An exposed phenylalanine was the most distinctive feature of this site: a large, flat, greasy side chain on a helix, with acidic residues and arginines not far away. The target was a nucleotidyltransferase domain-containing protein from Microbacteriaceae, and the binder was a 66-residue minibinder. Both the structures and the effects of the edits were computed from modelled interfaces; nothing was measured in an experiment.

Target sequence: MSEVVFSTVHGSRLYGFAHEGSDHDVFVVTDSHSRRVKHTITPDGIDTTEIGIWRFLQLALSGSHQSVEAVFSPVKVWGPAGDRYRSLIAGIQVGGPEVFDKYERTIRKFCYGDYKKRRHAARLYVNLIQLRRRSSITPALDPELISFCDIVASTLSGDDLARELDVYKPKEASA

Starting binder sequence: MSPAERERRRLERRKRRLSRRLFVLAEAVIDGDPGMSPATNRRQQAEAKAAYLEVRAQLEAVARLL

Here is the predicted structure of the unmutated complex.
């Protein structure tokens, strides 16, 4: 029975897409060396994903978007083991070619799905730009960016979004 | 090529131009340019937000015609 480092909501409730009928998903990081990802559903219907801190960090630093979103969640609830890892987690920067490539592959997969999948692809595109610029993300989107994800999902095909990935050329910071 | 096909191709080209513009504007809304002052960045983001709303409206209109 490993102590909790932190928990956070994830999914649409984290990004700002949530409505009253939205799923309630919780991500729980424990003080454990286990590499197993454990999924449970509580009697209240809350979908809980539990993962040990070292596997969690490995996934975040390799660009797994759910783990990255949890790293930068503004609504973490710190558990009994939180003090042990709080400074480490607060200092994480995420980026580099492997991470960017992982995000692009995930976006290309989602952009050919239904409305919700294409909306997630657009959100991940926003997060990818954030990662390239500052090595962090802001999971909760401003209203203009929520609107952007909705208009992309409602008006663009998967090929349209994939083409934007192909033509994107990040500006390099000078000095 | 029929007139209807020609019109559809025209609308598709406009949609592509508007889409490209939309993505450029969204990038400007996301974060500022680290090479510029915070005040300059805030002004540019506000201008980008206004332009974004206009491009979004035009993109929605074109998409409804397709």
């Amino acid at each position: 029975m490993s102590e909790v480092v932190f928990s956070t909501v994830h999914g649409s409730r984290l990004y700002g897409f949530a409505h009253e009928g939205s799923d309630h998903d919780v991500f729980v990081v424990t003080d454990s060396h286990s590499r197993r990802v454990k999924h449970t559903i509580t009697p209240d219907g809350i979908d809980t994903t539990e993962i040990g801190i070292w596997r969690f960090l490995q996934l975040a630093l390799s660009g797994s978007h759910q783990s990255v979103e949890a790293v930068f969640s503004p609504v973490k609830v710190w558990g009994p083991a939180g003090d042990r890892y709080r400074s480490l987690i607060a200092g994480i920067q995420v980026g580099g070619p492997e991470v960017f490539d992982k995000y692009e592959r995930t976006i290309r997969k989602f952009c050919y799905g239904d409305y919700k999948k294409r909306r997630h692809a657009a959100r991940l595109y926003v997060n990818l730009i954030q990662l390239r610029r500052r090595s962090s993300i802001t999971p909760a989107l401003d209203p203009e960016l929520i609107s952007f994800c909705d208009i992309v999902a409602s008006t663009l095909s998967g090929d349209d979004l994939a083409r934007e990935l192909d033509v994107y050329k990040p500006k390099e910071a000078s000095a | 090529m029929s007139p209807a096909e020609r019109e559809r191709r025209r609308l598709e080209r406009r949609k592509r131009r508007l889409s490209r513009r939309l993505f450029v504007l969204a990038e400007a809304v996301i974060d500022g340019d680290p090479g510029m002052s915070p005040a300059t960045n805030r002004r540019q983001q506000a201008e980008a937000k206004a332009a974004y709303l206009e491009v979004r409206a035009q993109l929605e209109a074109v998409a409804r015609l397709l």

That phenylalanine was the target's F148. In the starting model, binder residues L22, F23 and A26 on helix 1 and Y52 on helix 2 all met it. Around this greasy center lay charged pairs: the binder's K15 with the target's D160, R20 with E164, and E27 with R133. Near the end of helix 1, the binder's I30 sat among the target's V126, I129 and L145. Each candidate below was built on the best design so far and compared with it.

The first candidate carried G32Y, in the loop after helix 1. Its predicted affinity increased, so Y32 was carried forward. G32 had only grazed the target's R133, and Y32 made no steady contact at all, so the new side chain does not explain the gain directly. The differences lay nearby: the binder's D31 now paired with R133 instead of R134, K49 formed a salt bridge with D142, and Y52 hydrogen-bonded to the backbone of E144.

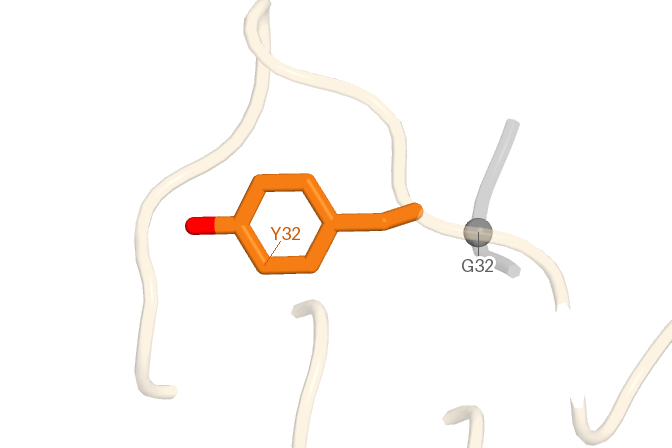
The G32Y edit in the binder loop, with the old side chain in gray and the new one in orange; in these close-ups, target residues are blue when any are near enough to be drawn. Dashes in these pictures mark polar contacts in a single prediction; a bond that most other predictions lack is treated as absent in the text.

Next came R20Q + K49H, one edit on each helix. Predicted affinity decreased sharply, and neither edit was kept. R20 had lain against the target's V167, while Q20 only brushed E164. K49 had formed salt bridges with D142 and E144; H49 still rested against E144 but lost both. A likely reason is weaker charge pairing beside an acidic part of the target, since glutamine is neutral and histidine is often neutral too. The two edits were made together, so their shares of the loss cannot be separated.

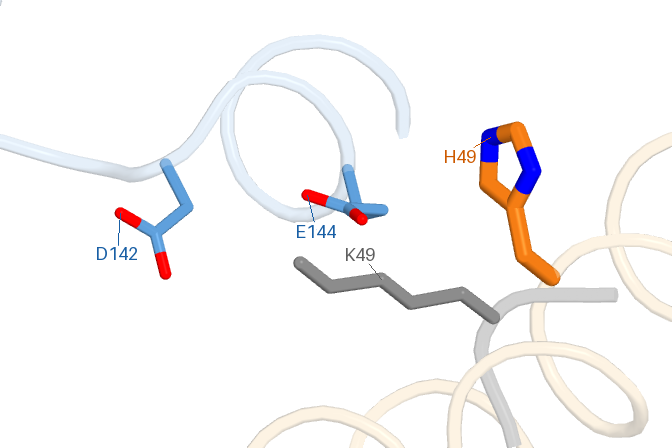
The K49H edit, shown with target residues D142 and E144.

R56Y, on helix 2, was tested alone. It too brought a large decrease in predicted affinity, and R56 stayed. The arginine had hydrogen-bonded to the target's S147 and leaned on S147 and I151. Y56 kept the contact with both residues but not the hydrogen bond. The loss of that polar link may have contributed, although so much contact survived that the explanation is only partial.

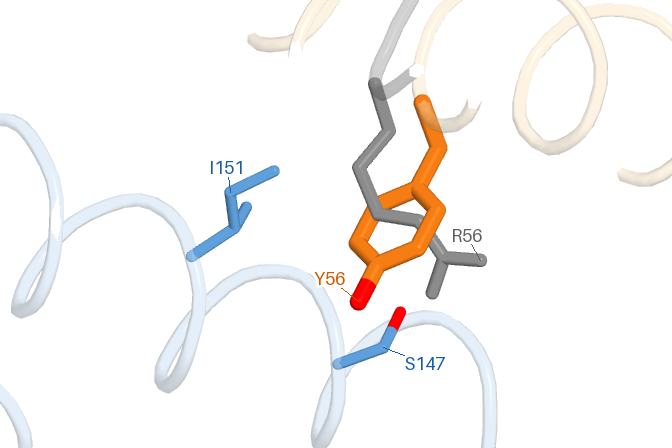
The R56Y edit, shown with target residues S147 and I151.

The following candidate changed E27, in the middle of the helix 1 face, to tyrosine: E27Y. Predicted affinity decreased sharply, and the edit was dropped. E27 had paired with the target's R133, hydrogen-bonded to Y168 and touched I129. The model could not place Y27 with confidence. Tyrosine is much bulkier than glutamate, and poor accommodation of that bulk is a plausible cause.

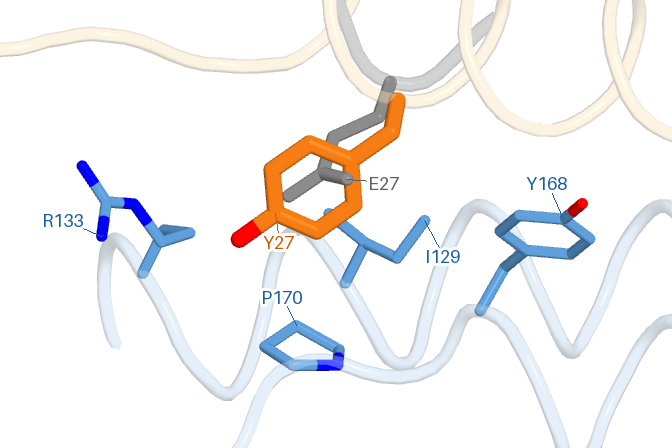
The E27Y edit, shown with target residues I129, R133, Y168 and P170.

S19T + P38R paired a small change on helix 1 with a new positive charge on helix 2. The result was another sharp decrease in predicted affinity, and the best design so far was left unchanged. S19 had rested against the target's L156, which T19 only grazed. Position 38 had no steady contact with either residue. These modest differences do not account for so large a drop, and the pairing hides which edit mattered.

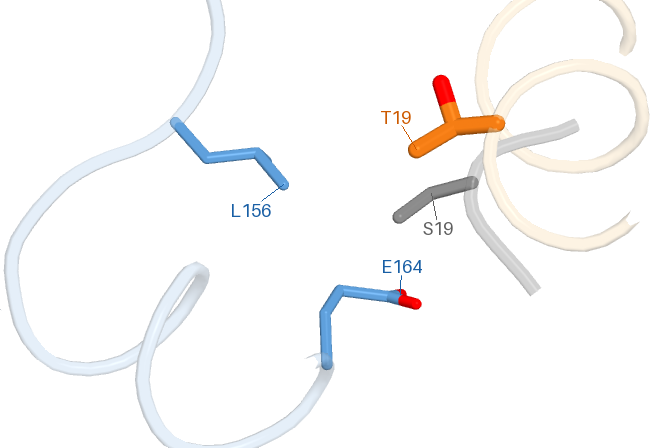
The S19T edit, shown with target residues L156 and E164.

The same P38R edit then appeared with A4D, near the start of helix 1. For A4D + P38R, predicted affinity again decreased by a large margin, and neither edit was carried forward. None of the old or new side chains at these two positions held a steady contact with the target. Elsewhere, the binder's F23 exchanged L161 for L165, and E27 lost its packing against R133. The contacts leave the size of the loss unexplained.

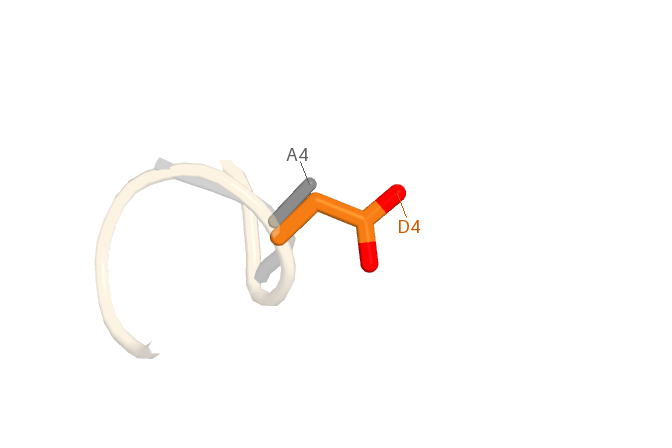
The A4D edit, with the old binder laid onto the new pose and no target residue close enough to be drawn.

I30Y + A63N altered the end of helix 1 and the far part of helix 2. Predicted affinity fell sharply, and both original residues remained. I30 had filled a greasy spot formed by the target's V126, I129 and L145, while its backbone hydrogen-bonded to R134. A63 had touched T155. Neither replacement could be placed confidently. The larger, more polar tyrosine may have suited the greasy spot poorly, but A63N could also have contributed.

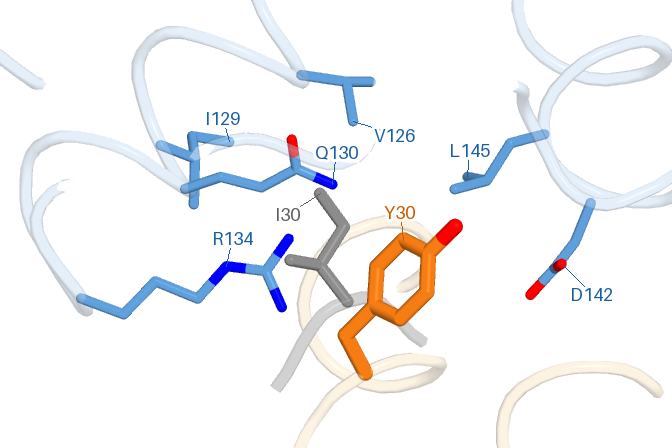
The I30Y edit, shown with target residues V126, I129, Q130, R134, D142 and L145.

F23M + I30D changed two inward-facing residues of helix 1. This candidate also showed a large decrease in predicted affinity and was set aside. F23 had been the most richly connected binder residue, meeting the target's Y125, F148, V152, L156, L161 and E164. Neither M23 nor D30 had a reliable position. A charged aspartate is a poor match for the greasy surroundings of I30, which probably hurt, though the loss of the aromatic ring at 23 cannot be judged separately.

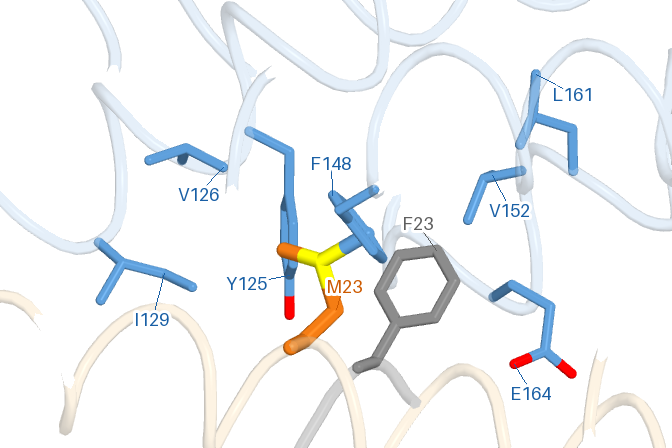
The F23M edit, shown with target residues Y125, V126, I129, F148, V152, L161 and E164.

P38R returned once more, now with Y52L, also on helix 2. Predicted affinity increased, and both edits joined the best design so far. Y52 had hydrogen-bonded to S147 and to the backbones of E144 and F148. L52 gave up all of those bonds but kept its contact with the target's F148. R38 still had no steady contact. One inference is that a purely greasy side chain suited F148 well enough to offset the lost bonds, yet P38R may have helped in ways the contacts do not show.

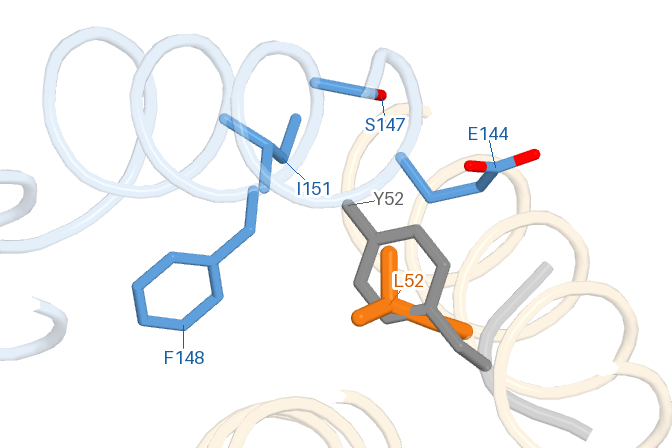
The Y52L edit, shown with target residues E144, S147, F148 and I151.

V24R + Y32G put a new arginine on helix 1 and returned the loop to its original glycine. Predicted affinity increased again, so R24 and G32 were carried forward. Neither position had a steady contact before or after. The binder did shift on the target: K15 exchanged a hydrogen bond to the backbone of T155 for a salt bridge with D160, while E12 came close to D160, with like charges facing each other. The stronger K15 pairing may have helped, but nothing links it to either edit in particular.

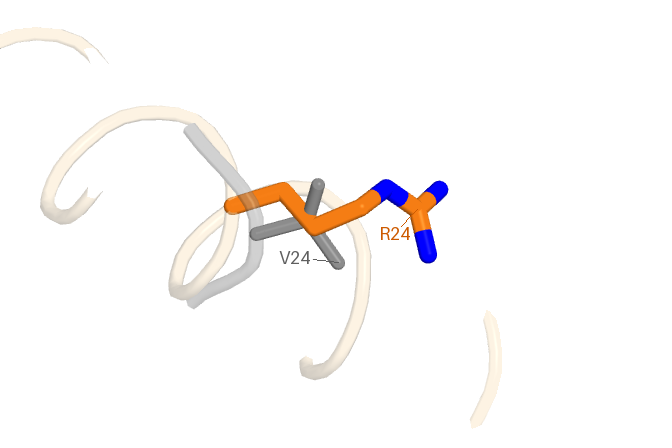
The V24R edit on helix 1, with no target residue close enough to be drawn.

V29N, near the end of helix 1, was a single edit. It caused a sharp decrease in predicted affinity, and V29 was retained. The valine had rested against the target's D142, E144 and L145; N29 only skimmed E144 and L145. Asparagine is more polar and gains little from a greasy neighbor such as L145, which offers a likely reason. The binder's R16 also lost its contact with R163.

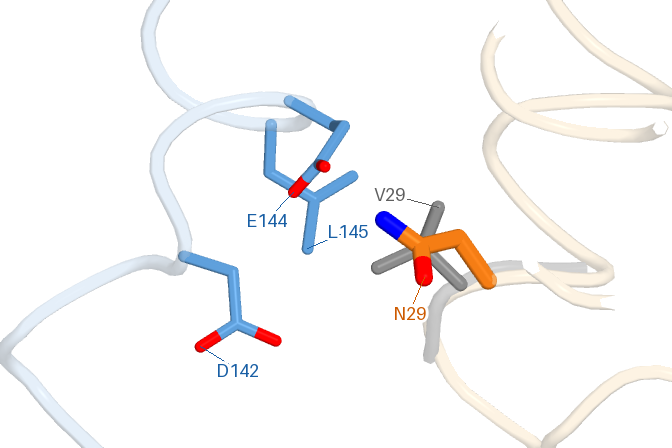
The V29N edit, shown with target residues D142, E144 and L145.

E27T + L53A trimmed one side chain on each helix. Predicted affinity was essentially unchanged, and the edits were not carried forward. T27 lost the salt bridge with the target's R133 and the contact with Y168, while A53 only grazed T155, where L53 had packed. Either these contacts contributed little, or the two edits offset each other. Beside the E27Y result, this suggests that bulk at position 27 was a greater problem than the missing charge, though the two candidates had different starting points.

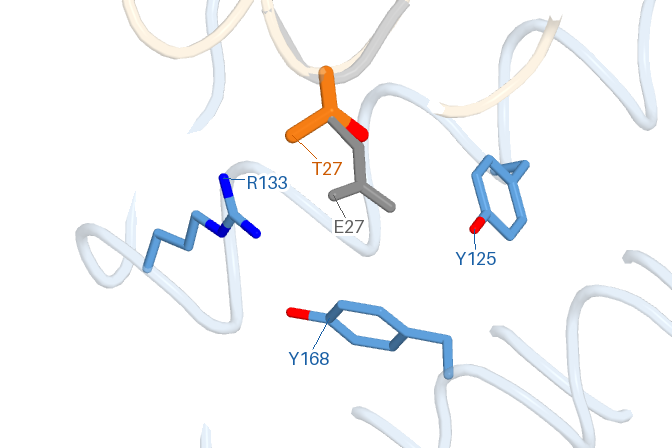
The E27T edit, shown with target residues Y125, R133 and Y168.

K15F + Q45K again altered both helices. Predicted affinity decreased, and K15 and Q45 were kept. F15 traded the salt bridge with D160 for packing against T155 and L156. Q45 had hydrogen-bonded to S147 and to the backbones of E144 and F148; K45 instead formed a salt bridge with D142. The binder also shifted. The new contacts apparently did not repay the lost polar ones, but the cost cannot be assigned to one edit.

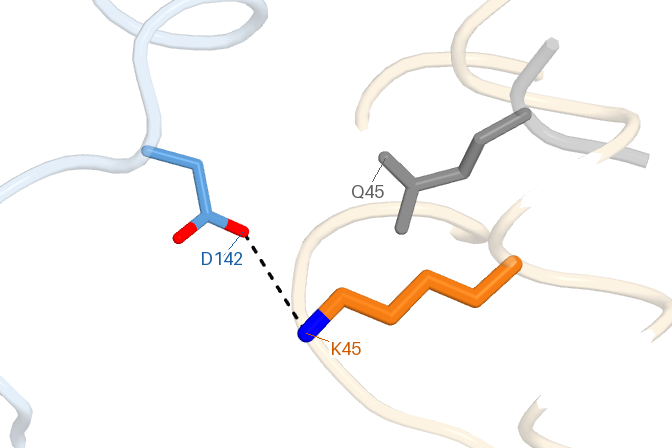
The Q45K edit, with the old binder laid onto the new pose and target residue D142 shown.

L52I tested the helix 2 leucine on its own. Predicted affinity decreased, so L52 remained. In the shifted pose of the best design so far, L52 had nestled against T155 and L156; I52 merely skimmed E144 and I151. Both side chains are greasy and equal in size, so the difference in shape, with isoleucine branching closer to the backbone, is the likelier issue.

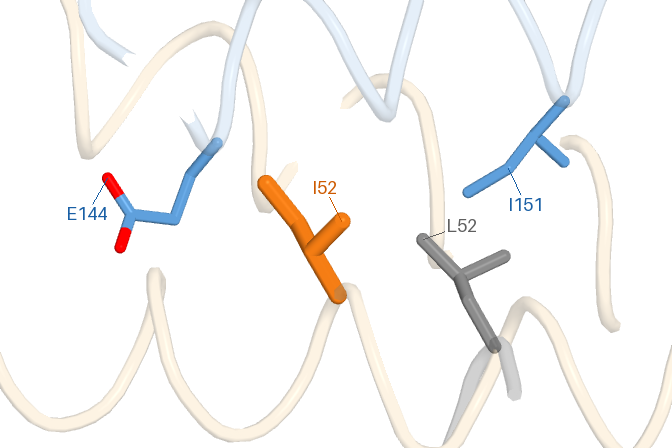
The L52I edit, with the old binder laid onto the new pose and target residues E144 and I151 shown.

S19T + V55A followed. Predicted affinity decreased, and neither edit was adopted. S19 had touched L156 and hydrogen-bonded to E164; T19 kept company with both residues but lost the hydrogen bond. V55 and A55 had no steady contact. The extra bulk of threonine may have disturbed a snug spot, but V55A and a shift of the whole binder cloud that reading.

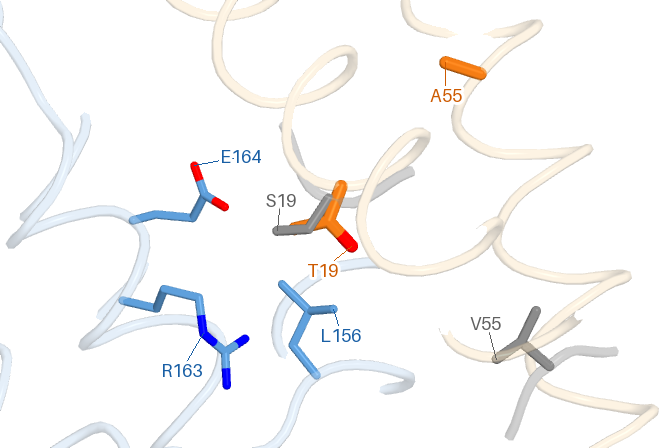
The S19T and V55A edits, shown with target residues L156, R163 and E164.

L22F + K49L enlarged a greasy residue on helix 1 and removed a charge from helix 2. Predicted affinity decreased sharply, and both edits were rejected. F22 kept F148 and I151 and added V152 and L156, yet K49 lost its salt bridge with D150, and L49 lay against the acidic E144 instead. Replacing a positive charge with a greasy side chain there probably hurt, although the larger F22 may have done so too.

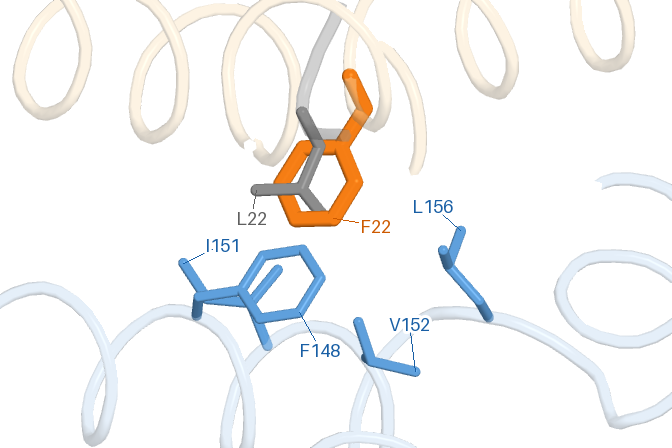
The L22F edit, shown with target residues F148, I151, V152 and L156.

The overall best was therefore the design with V24R, P38R and Y52L relative to the start, its loop glycine restored. Its predicted affinity was much higher than that of the starting design.

Final binder sequence: MSPAERERRRLERRKRRLSRRLFRLAEAVIDGDPGMSRATNRRQQAEAKAALLEVRAQLEAVARLL

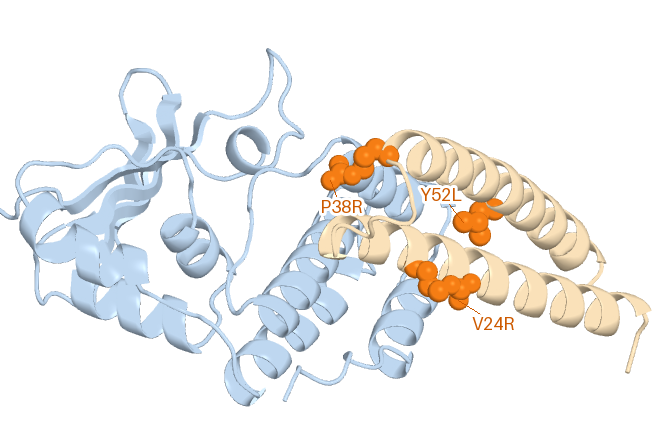
The whole final complex, with the target in pale blue, the binder in pale orange, and the side chains that differ from the start as orange spheres.

For this target, the predictions favored a greasy center flanked by well-placed charges. L22, F23 and A26 covered F148, with I30 and V29 extending the contact toward L145. V29 gave the clearest evidence, since its polar replacement failed alone; the evidence for F23 and I30 came only from paired edits. At position 52, leucine was favored over isoleucine, and its advantage over tyrosine was seen only alongside P38R.

Positive side chains suited the acidic stretch of D142, E144 and D150. K49 served there, and both candidates that replaced it fell sharply, though each carried a second edit. In the final model R38 also reached D142 and E144, but P38R had mixed results across its three pairings. K15 and R20 matched D160 and E164 at the other end, again on paired evidence, while R56 was favored over tyrosine in a clean test. S19 was best left small, as far as two paired edits could show.

The predictions advised against polar or charged groups in the greasy spot around I30 and V29, tyrosine at position 27, and loss of positive charge beside the acidic residues. They also left two spots open to question: E12 near D160 and R16 near R163, where like charges still faced each other in the final model.